# Tuning an antibody Fv against a DUF1413 protein

The target was a DUF1413 domain-containing protein from a Hyphomicrobiales bacterium.

Target sequence: MDQNETEKLRKAIAQRPEGQFHLSDLYGEEWDQICIGDKVKLGNAFQKAVASNEFENVEDTGEKHDGGRVYVKGGQD

Starting Fv, with VH and VL each numbered sequentially: VH: QVQLQQPGAELVKPGASVKLSCKASGYSIRLYFMNWVKQRPGQGLEWIGNINTDSGSTHYNEKFKNKATLTVDTSSSTAYMQLSSLTSDDSAVYYCANQLARRMYWGQGTLVTVSA VL: DIVMTQAAPSVPVTPGESVSISCRSSKSLVDSNGNIELYWFLQRPGQSPQLLIYRASNRASGVPDRFSGSGSGTAFTLRISRVEAEDVGVYYCLQGEDEEKTFGAGTKLELK

Predicted structure:
């Protein structure tokens, strides 16, 4: 995932409240304009970036519920 | 401190139902999935199911899908498991455990005894 | 569902020795990103289970470095170096790859 995409996602995450989310929530309505092959690539890249701690206060739950992999934006310390 | 509080014991009659509670403190219950695990005396661990405590969505082990029902009341920070049509095979310790990738907290377990 | 097999029901050990505990799955636990959804737990006598290793090789918070996990695909190992008396208990593997999670039957670590 390139630097511009990573920064876009950081901004989207920063605007979210504490709680669970899917990658699609970070894209909003634009998600439906992305082809399935690119959605898969984005999903894999985001999972790797979360595992590499590139997104503060984001955890990968390892669960797939409600149509996708579930992540958590944690609360402030 | 994160804590999951479960009642220590429940004594119930065959054929009845019981609703086991798991009260979360020290974190917002909506953040993490809640898992339920069964352990019969002297036996191993069995995963029953989990619940997304934000959406209410559930997944069950096929063995338990007609036995257990998982719910959550976020206003009281409490997850529940109802066990129906109790038999002696349901006599066990039942644990709740939340899921955090590198941390996982377990309740102390509730001993359910099914006796006439 | 995915069957988890811990072939050894118990393993005797002398304090200070190292021991390995094996777990096998009926299906690969590796996802498309190379993440491995395999977990190790210890249940000491009279206690709740506790997480030792998550995602095959990562130690959970507070777990001593004498515990390590390895393996990929369908074969996994928990290694305990310099076993101490407090390490006595039953060790379980768990797969988290499927919606329906499954535990192995457990391996009891016993002091000789």
């Amino acid at each position: 995932m390139d630097q511009n995409e990573t920064e876009k996602l950081r901004k989207a995450i920063a605007q979210r409240p504490e709680g669970q989310f899917h990658l699609s929530d970070l894209y909003g309505e634009e998600w439906d304009q992305i082809c399935i092959g690119d959605k898969v690539k984005l999903g894999n890249a985001f999972q790797k970036a979360v595992a590499s701690n590139e997104f503060e206060n984001v955890e990968d739950t390892g669960e797939k519920h409600d149509g996708g992999r579930v992540y958590v934006k944690g609360g402030q310390d | 401190q994160v804590q999951l509080q479960q009642p220590g014991a429940e004594l119930v009659k065959p054929g009845a139902s019981v609703k086991l509670s798991c009260k979360a403190s020290g974190y917002s219950i909506r953040l993490y999935f809640m898992n339920w695990v069964k352990q019969r005396p002297g036996q191993g661990l069995e995963w029953i199911g989990n619940i997304n405590t934000d959406s209410g969505s559930t997944h069950y082990n096929e063995k338990f899908k007609n036995k257990a029902t998982l719910t959550v009341d976020t206003s009281s920070s409490t997850a529940y498991m109802q066990l129906s049509s109790l038999t002696s095979d349901d006599s066990a310790v039942y644990y709740c455990a939340n899921q955090l990738a590198r941390r996982m907290y377990w309740g102390q377990g509730t001993l359910v005894t099914v006796s006439a | 569902d995915i069957v988890m097999t811990q072939a050894a029901p118990s393993v005797p050990v002398t304090p200070g020795e190292s021991v390995s505990i094996s777990c096998r799955s009926s299906k690969s636990l590796v996802d498309s990103n190379g993440n491995i959804e395999l977990y190790w737990f210890l249940q000491r006598p009279g206690q709740s289970p506790q997480l030792l290793i998550y995602r095959a090789s990562n130690r959970a918070s507070g777990v001593p470095d004498r515990f390590s996990g390895s393996g990929s695909g369908t074969a996994f190992t928990l290694r305990i170096s310099r076993v101490e008396a407090e390490d006595v208990g039953v060790y379980y593997c768990l797969q988290g790859e499927d919606e329906e999670k499954t535990f192995g039957a457990g391996t009891k670590l016993e002091l000789k």

Every structure and outcome described here was computed, and none was measured.

## 1. VH Y32S, VH N50S and VL E37Y

Together, VH Y32S, VH N50S and VL E37Y were predicted to impair binding, so the starting design remained the current lead. In CDR-H1, serine lost the tyrosine's hydrogen bond to target E59 and its contact with V72. VH S50 dropped the hydrogen bonds to target E63 and H65, while VL Y37 traded a salt bridge with target R69 for contact with K64. Any of these losses could have mattered.

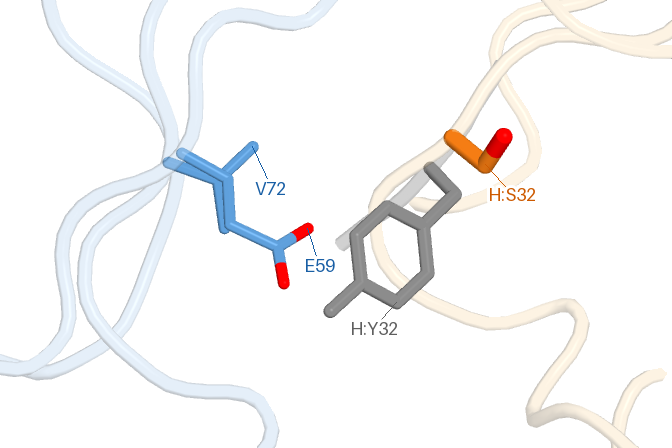
VH Y32S near target E59 and V72, with the old side chain gray, the new one orange and target residues blue. In every panel, a dashed line is a polar contact in that particular model; only those that persist from model to model count as bonds in the text.

## 2. VH F33I, A101I and R102K

With VH F33I, A101I and R102K, predicted affinity increased, and this candidate became the current lead. VH I33 kept the phenylalanine's contacts with target E63, H65 and V70. In CDR-H3, I101 lay against target D60, T61 and G62, where alanine had only grazed D60. Neither residue at VH 102 engaged the target steadily. The added surface at VH 101 may have helped, but no swap was isolated.

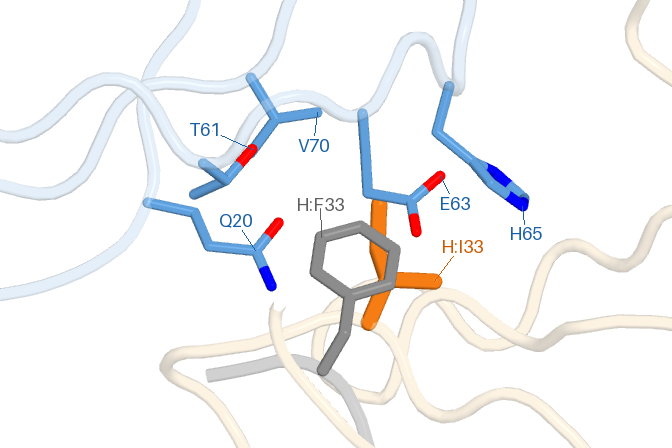
VH F33I with target Q20, T61, E63, H65 and V70.

## 3. VL Y39Q

VL Y39Q was predicted to be harmless but brought no clear gain, and it was not kept. The CDR-L1 tyrosine had only brushed target G62, and glutamine found no lasting partner, suggesting that this ring contributed little.

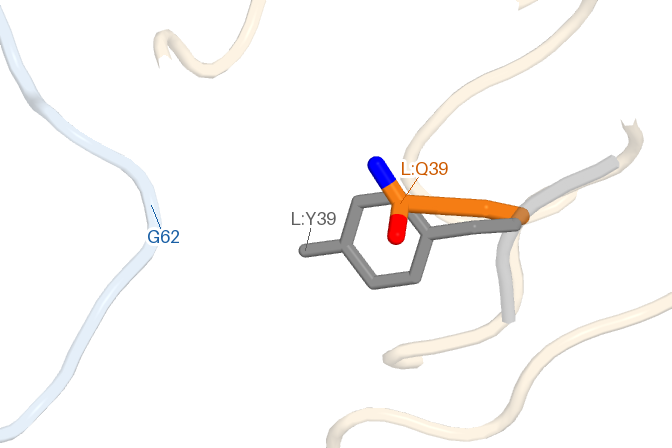
VL Y39Q beside target G62.

## 4. VH I33V

Predicted binding was greatly reduced by VH I33V, which was dropped. Valine, just one carbon shorter, lost the contacts with target E63, H65 and V70. In CDR-H2, VH N52 and S55 also lost their hydrogen bonds to target D66. The position seemed to need enough hydrophobic reach to meet the target's strand residues.

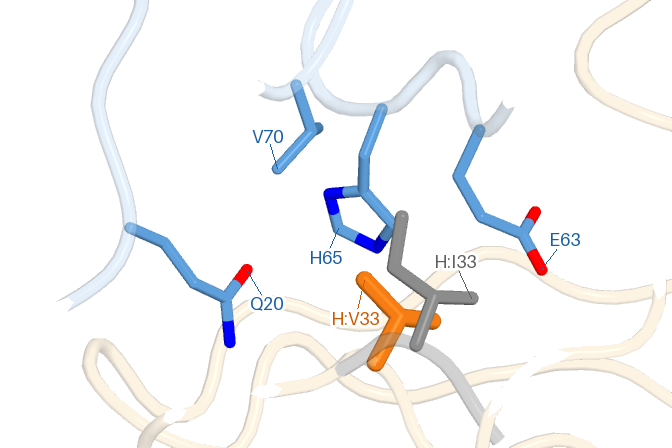
VH I33V with target Q20, E63, H65 and V70.

## 5. VH Q99G

VH Q99G was predicted to improve binding and was carried forward. The CDR-H3 glutamine had hydrogen-bonded to target E59, whereas glycine only skimmed T61 and E63, so the contacts did not explain the gain. Removing the side chain may have relieved crowding or let the loop bend more favorably.

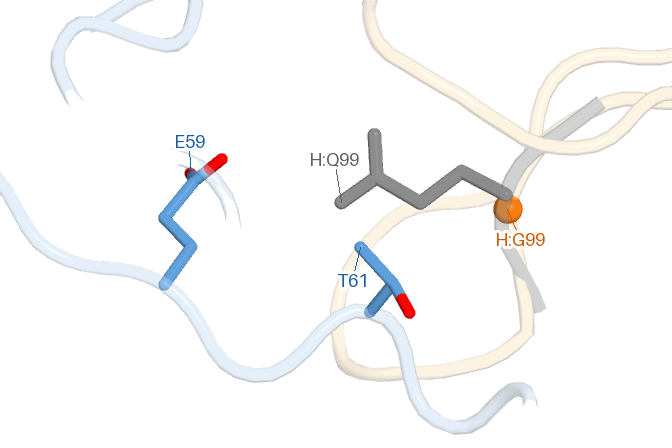
VH Q99G near target E59 and T61.

## 6. VH L100N, VL I36T and VL E97V

Predicted affinity increased with VH L100N, VL I36T and VL E97V, and all three joined the current lead. VH N100 gave up leucine's contact with target E63 and sat loosely near E59, T61 and Q76. VL V97, in CDR-L3, made a new backbone hydrogen bond to target K64, while VL 36 had no stable contact before or after. VH I101 also gained a backbone hydrogen bond with target T61. This candidate alone could not apportion the credit.

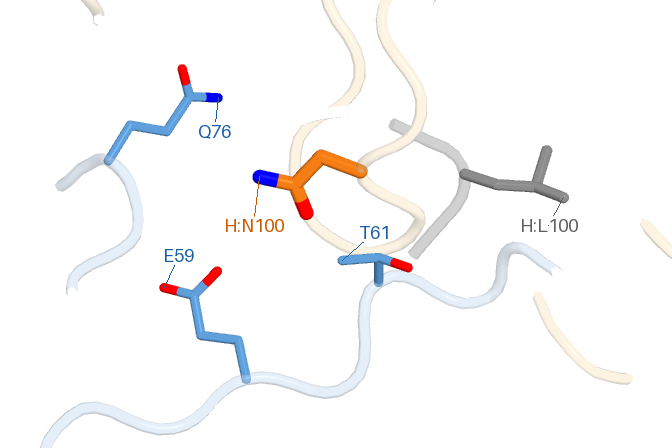
VH L100N near target E59, T61 and Q76, with the old binder laid onto the new pose.

## 7. VH Y32T

VH Y32T was predicted to be very harmful and was discarded. Tyrosine had hydrogen-bonded to target E59 and the Q76 backbone while resting against T61, V72 and Q76. Threonine made only a backbone hydrogen bond to target Q20, and VH I101 lost its hold on target T61. A hydroxyl on so short a side chain apparently could not reach the same partners.

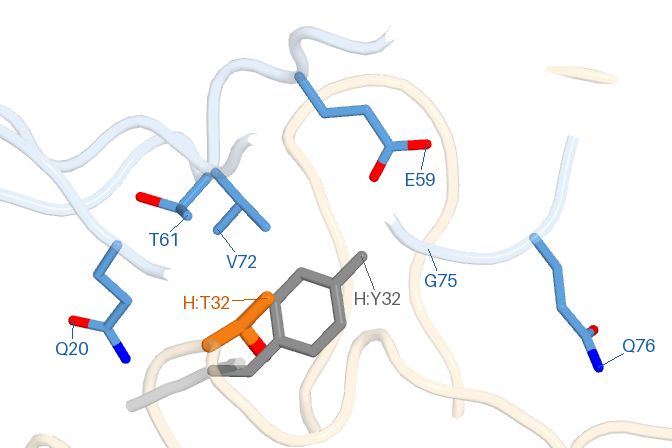
VH Y32T with target Q20, E59, T61, V72, G75 and Q76.

## 8. VH Y32S

For VH Y32S on its own, predicted affinity decreased sharply, and the current lead stood. The complex could not be modelled reliably, leaving no new contacts to interpret. Serine presumably lacked both the reach to target E59 and the surface to cover V72. This swap may therefore have contributed to the first candidate's decline.

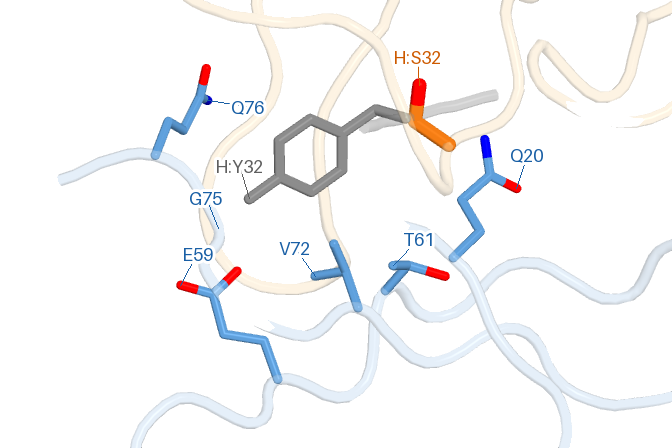
VH Y32S laid onto the earlier design's pose, with target Q20, E59, T61, V72, G75 and Q76.

## 9. VL K101N

VL K101N was predicted to impair binding and was not adopted. The CDR-L3 lysine had formed a salt bridge with target E63, which the shorter, neutral asparagine did not replace. VL N33 also lost hydrogen bonds to target N44 and R69. A long, positive side chain appeared to suit this spot.

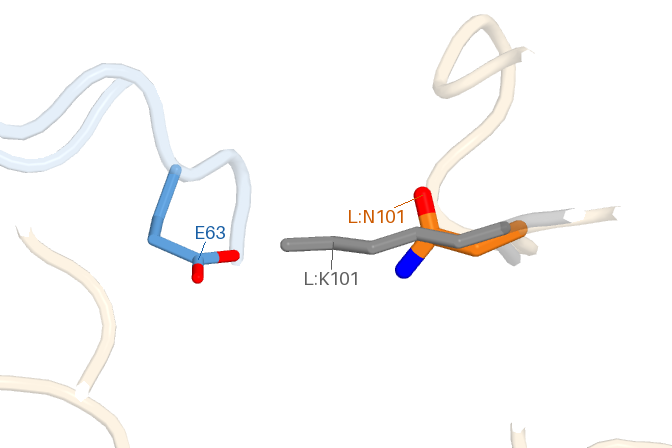
VL K101N beside target E63.

## 10. VH G99K

Predicted binding was reduced with VH G99K, so glycine stayed. Unlike glycine, lysine formed a salt bridge with target E63 and a hydrogen bond to the G62 backbone. However, VH I101 lost side-chain contact with target T61, and VH S57 its hydrogen bond to D66. Both glutamine and lysine made polar contacts yet trailed glycine, suggesting that space or backbone freedom mattered more here.

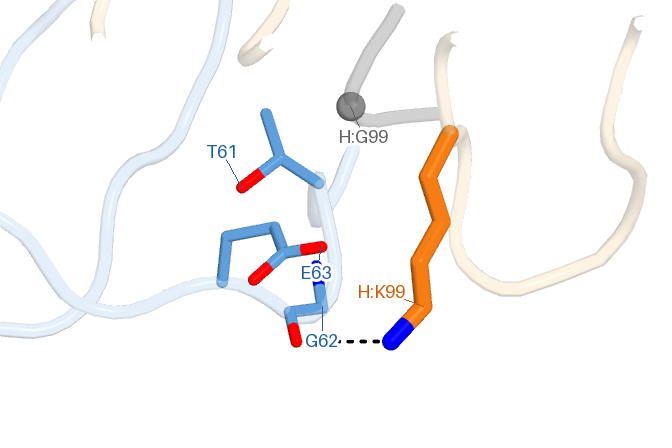
VH G99K with target T61, G62 and E63.

## 11. VH Y32L

With VH Y32L, predicted affinity decreased steeply, and tyrosine was retained. Leucine kept none of the contacts with target E59, T61, V72 or Q76 and merely grazed Q20. VH I101 again came away from target T61. Since neither small alcohols nor an aliphatic group sufficed, the site probably needed tyrosine's combination of length, flat ring and terminal hydroxyl.

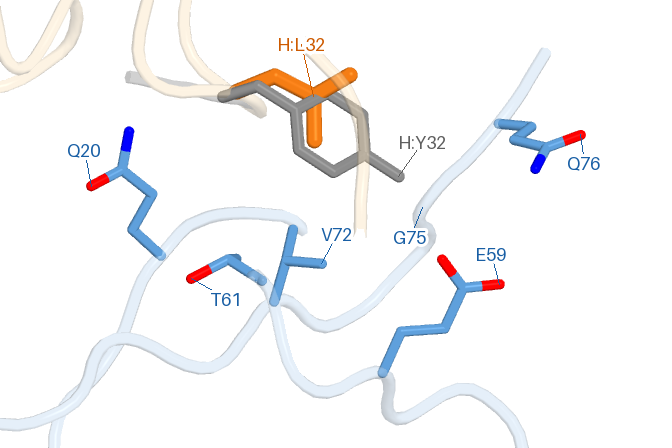
VH Y32L with target Q20, E59, T61, V72, G75 and Q76.

## 12. VH T53P

VH T53P was predicted to be helpful and entered the current lead. Threonine had only brushed target Q20, and proline had no regular partner. Nearby, though, VH D54 settled against target Q20 and VH L31 regained a backbone hydrogen bond to it, while some contacts with target T61 and D66 were lost. Proline restricts the backbone and may have held CDR-H2 in a useful shape.

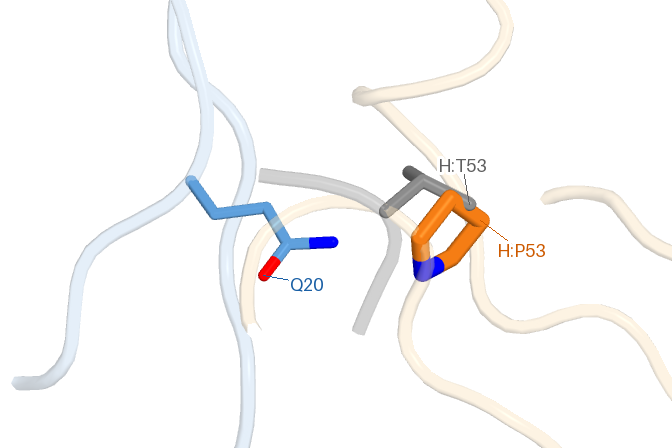
VH T53P near target Q20.

## 13. VH N50Y, VH S57L and VL D31S

The combination of VH N50Y, VH S57L and VL D31S was predicted to impair binding severely and was set aside. No trustworthy arrangement of the complex emerged. In the current lead, VH N50 and S57 hydrogen-bonded to target H65, and VL D31 formed salt bridges with target K64 and R69. Crowding around the histidine, loss of the negative charge, or both could have been responsible.

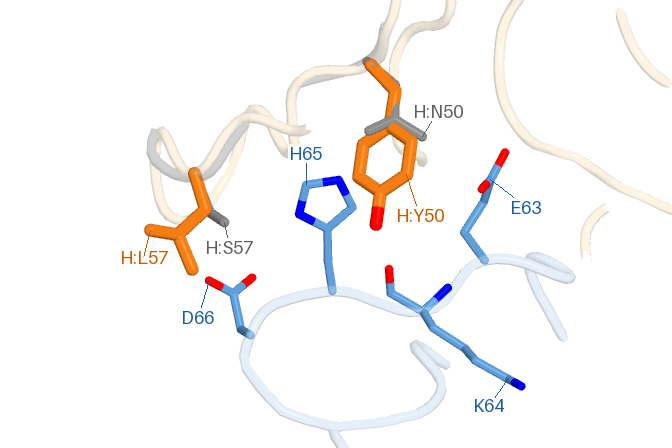
VH N50Y and S57L laid onto the earlier design's pose, with target E63, K64, H65 and D66.

## 14. VH N100L

Restoring leucine through VH N100L reduced predicted binding, so asparagine stayed. By this stage VH N100 lay against target E59 and hydrogen-bonded to it. Leucine contacted E63 instead, and VH I101 lost its backbone hydrogen bond with target D60. An amide likely suited this acidic stretch better than a hydrocarbon, supporting a role for L100N in the sixth candidate's gain.

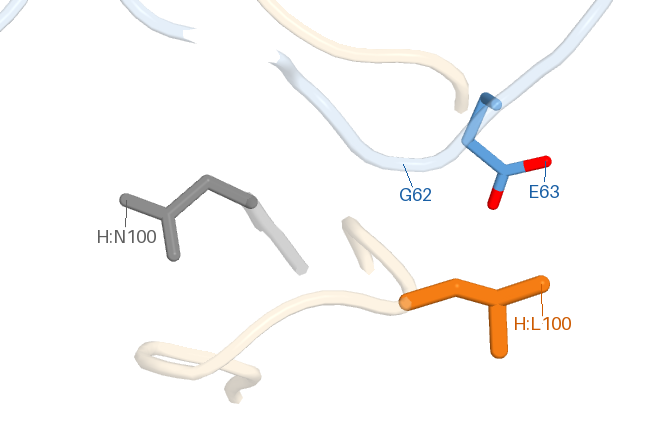
VH N100L near target G62 and E63, with the old binder laid onto the new pose.

## 15. VH L31D

VH L31D was predicted to be harmful and was not kept. Aspartate still touched target V72, but the backbone hydrogen bond from this CDR-H1 position to target Q20 disappeared, as did the one between VH I101 and target D60. A carboxylate was plausibly a poorer neighbor than leucine for a hydrophobic valine.

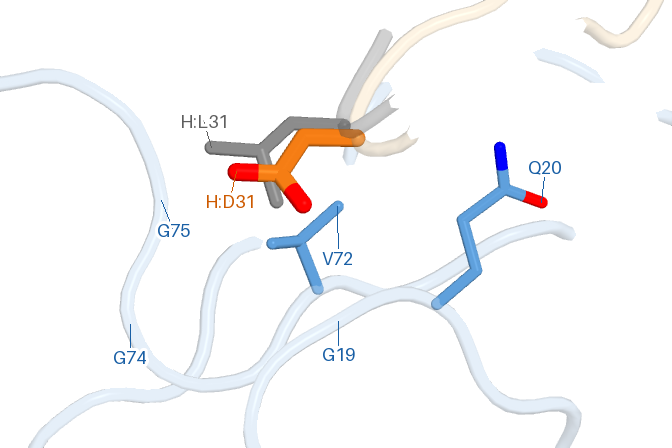
VH L31D with target G19, Q20, V72, G74 and G75.

## The final design and what the target wants

The twelfth candidate was the best overall, with predicted binding greatly improved over the start and a confidently modelled interface. It carried VH F33I, T53P, Q99G, L100N, A101I and R102K, plus VL I36T and E97V.

Final sequence: VH: QVQLQQPGAELVKPGASVKLSCKASGYSIRLYIMNWVKQRPGQGLEWIGNINPDSGSTHYNEKFKNKATLTVDTSSSTAYMQLSSLTSDDSAVYYCANGNIKRMYWGQGTLVTVSA VL: DIVMTQAAPSVPVTPGESVSISCRSSKSLVDSNGNTELYWFLQRPGQSPQLLIYRASNRASGVPDRFSGSGSGTAFTLRISRVEAEDVGVYYCLQGVDEEKTFGAGTKLELK

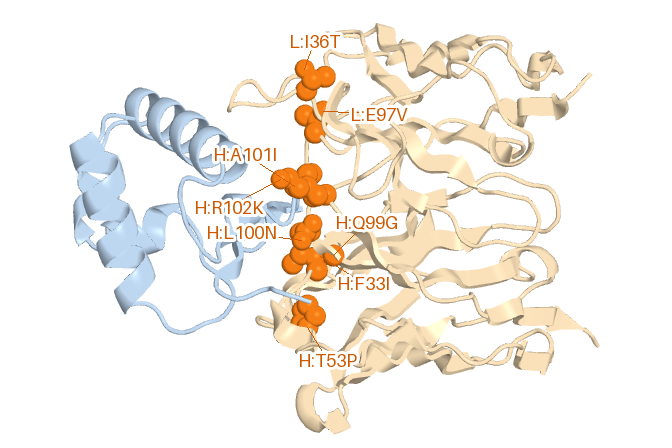
The whole final complex, with the target pale blue, the binder pale orange and side chains that differ from the start as orange spheres.

The predictions favored a binder covering the target from E59 to D66, along with Q20, R69 and V72. Most sensitive were VH 32, which needed tyrosine against target E59 and V72, and VH 33, where isoleucine reached target E63 and H65. Leucine at VH 31 suited target V72, asparagine at VH 100 suited E59, and lysine at VL 101 suited E63. Glycine at VH 99 and proline at VH 53 were preferred despite little direct contact, perhaps for loop shape.

Other preferences were less certain because those positions changed only in groups: isoleucine at VH 101 along target D60 to G62, small polar residues at VH 50 and 57 around target H65, and acids at VL 31 and 37 facing target R69.

The predictions argued against replacing VH Y32 with serine, threonine or leucine, shortening VH I33, or removing the charge of VL K101. They also disfavored long side chains at VH 99, even ones adding a salt bridge, along with leucine at VH 100 and aspartate at VH 31.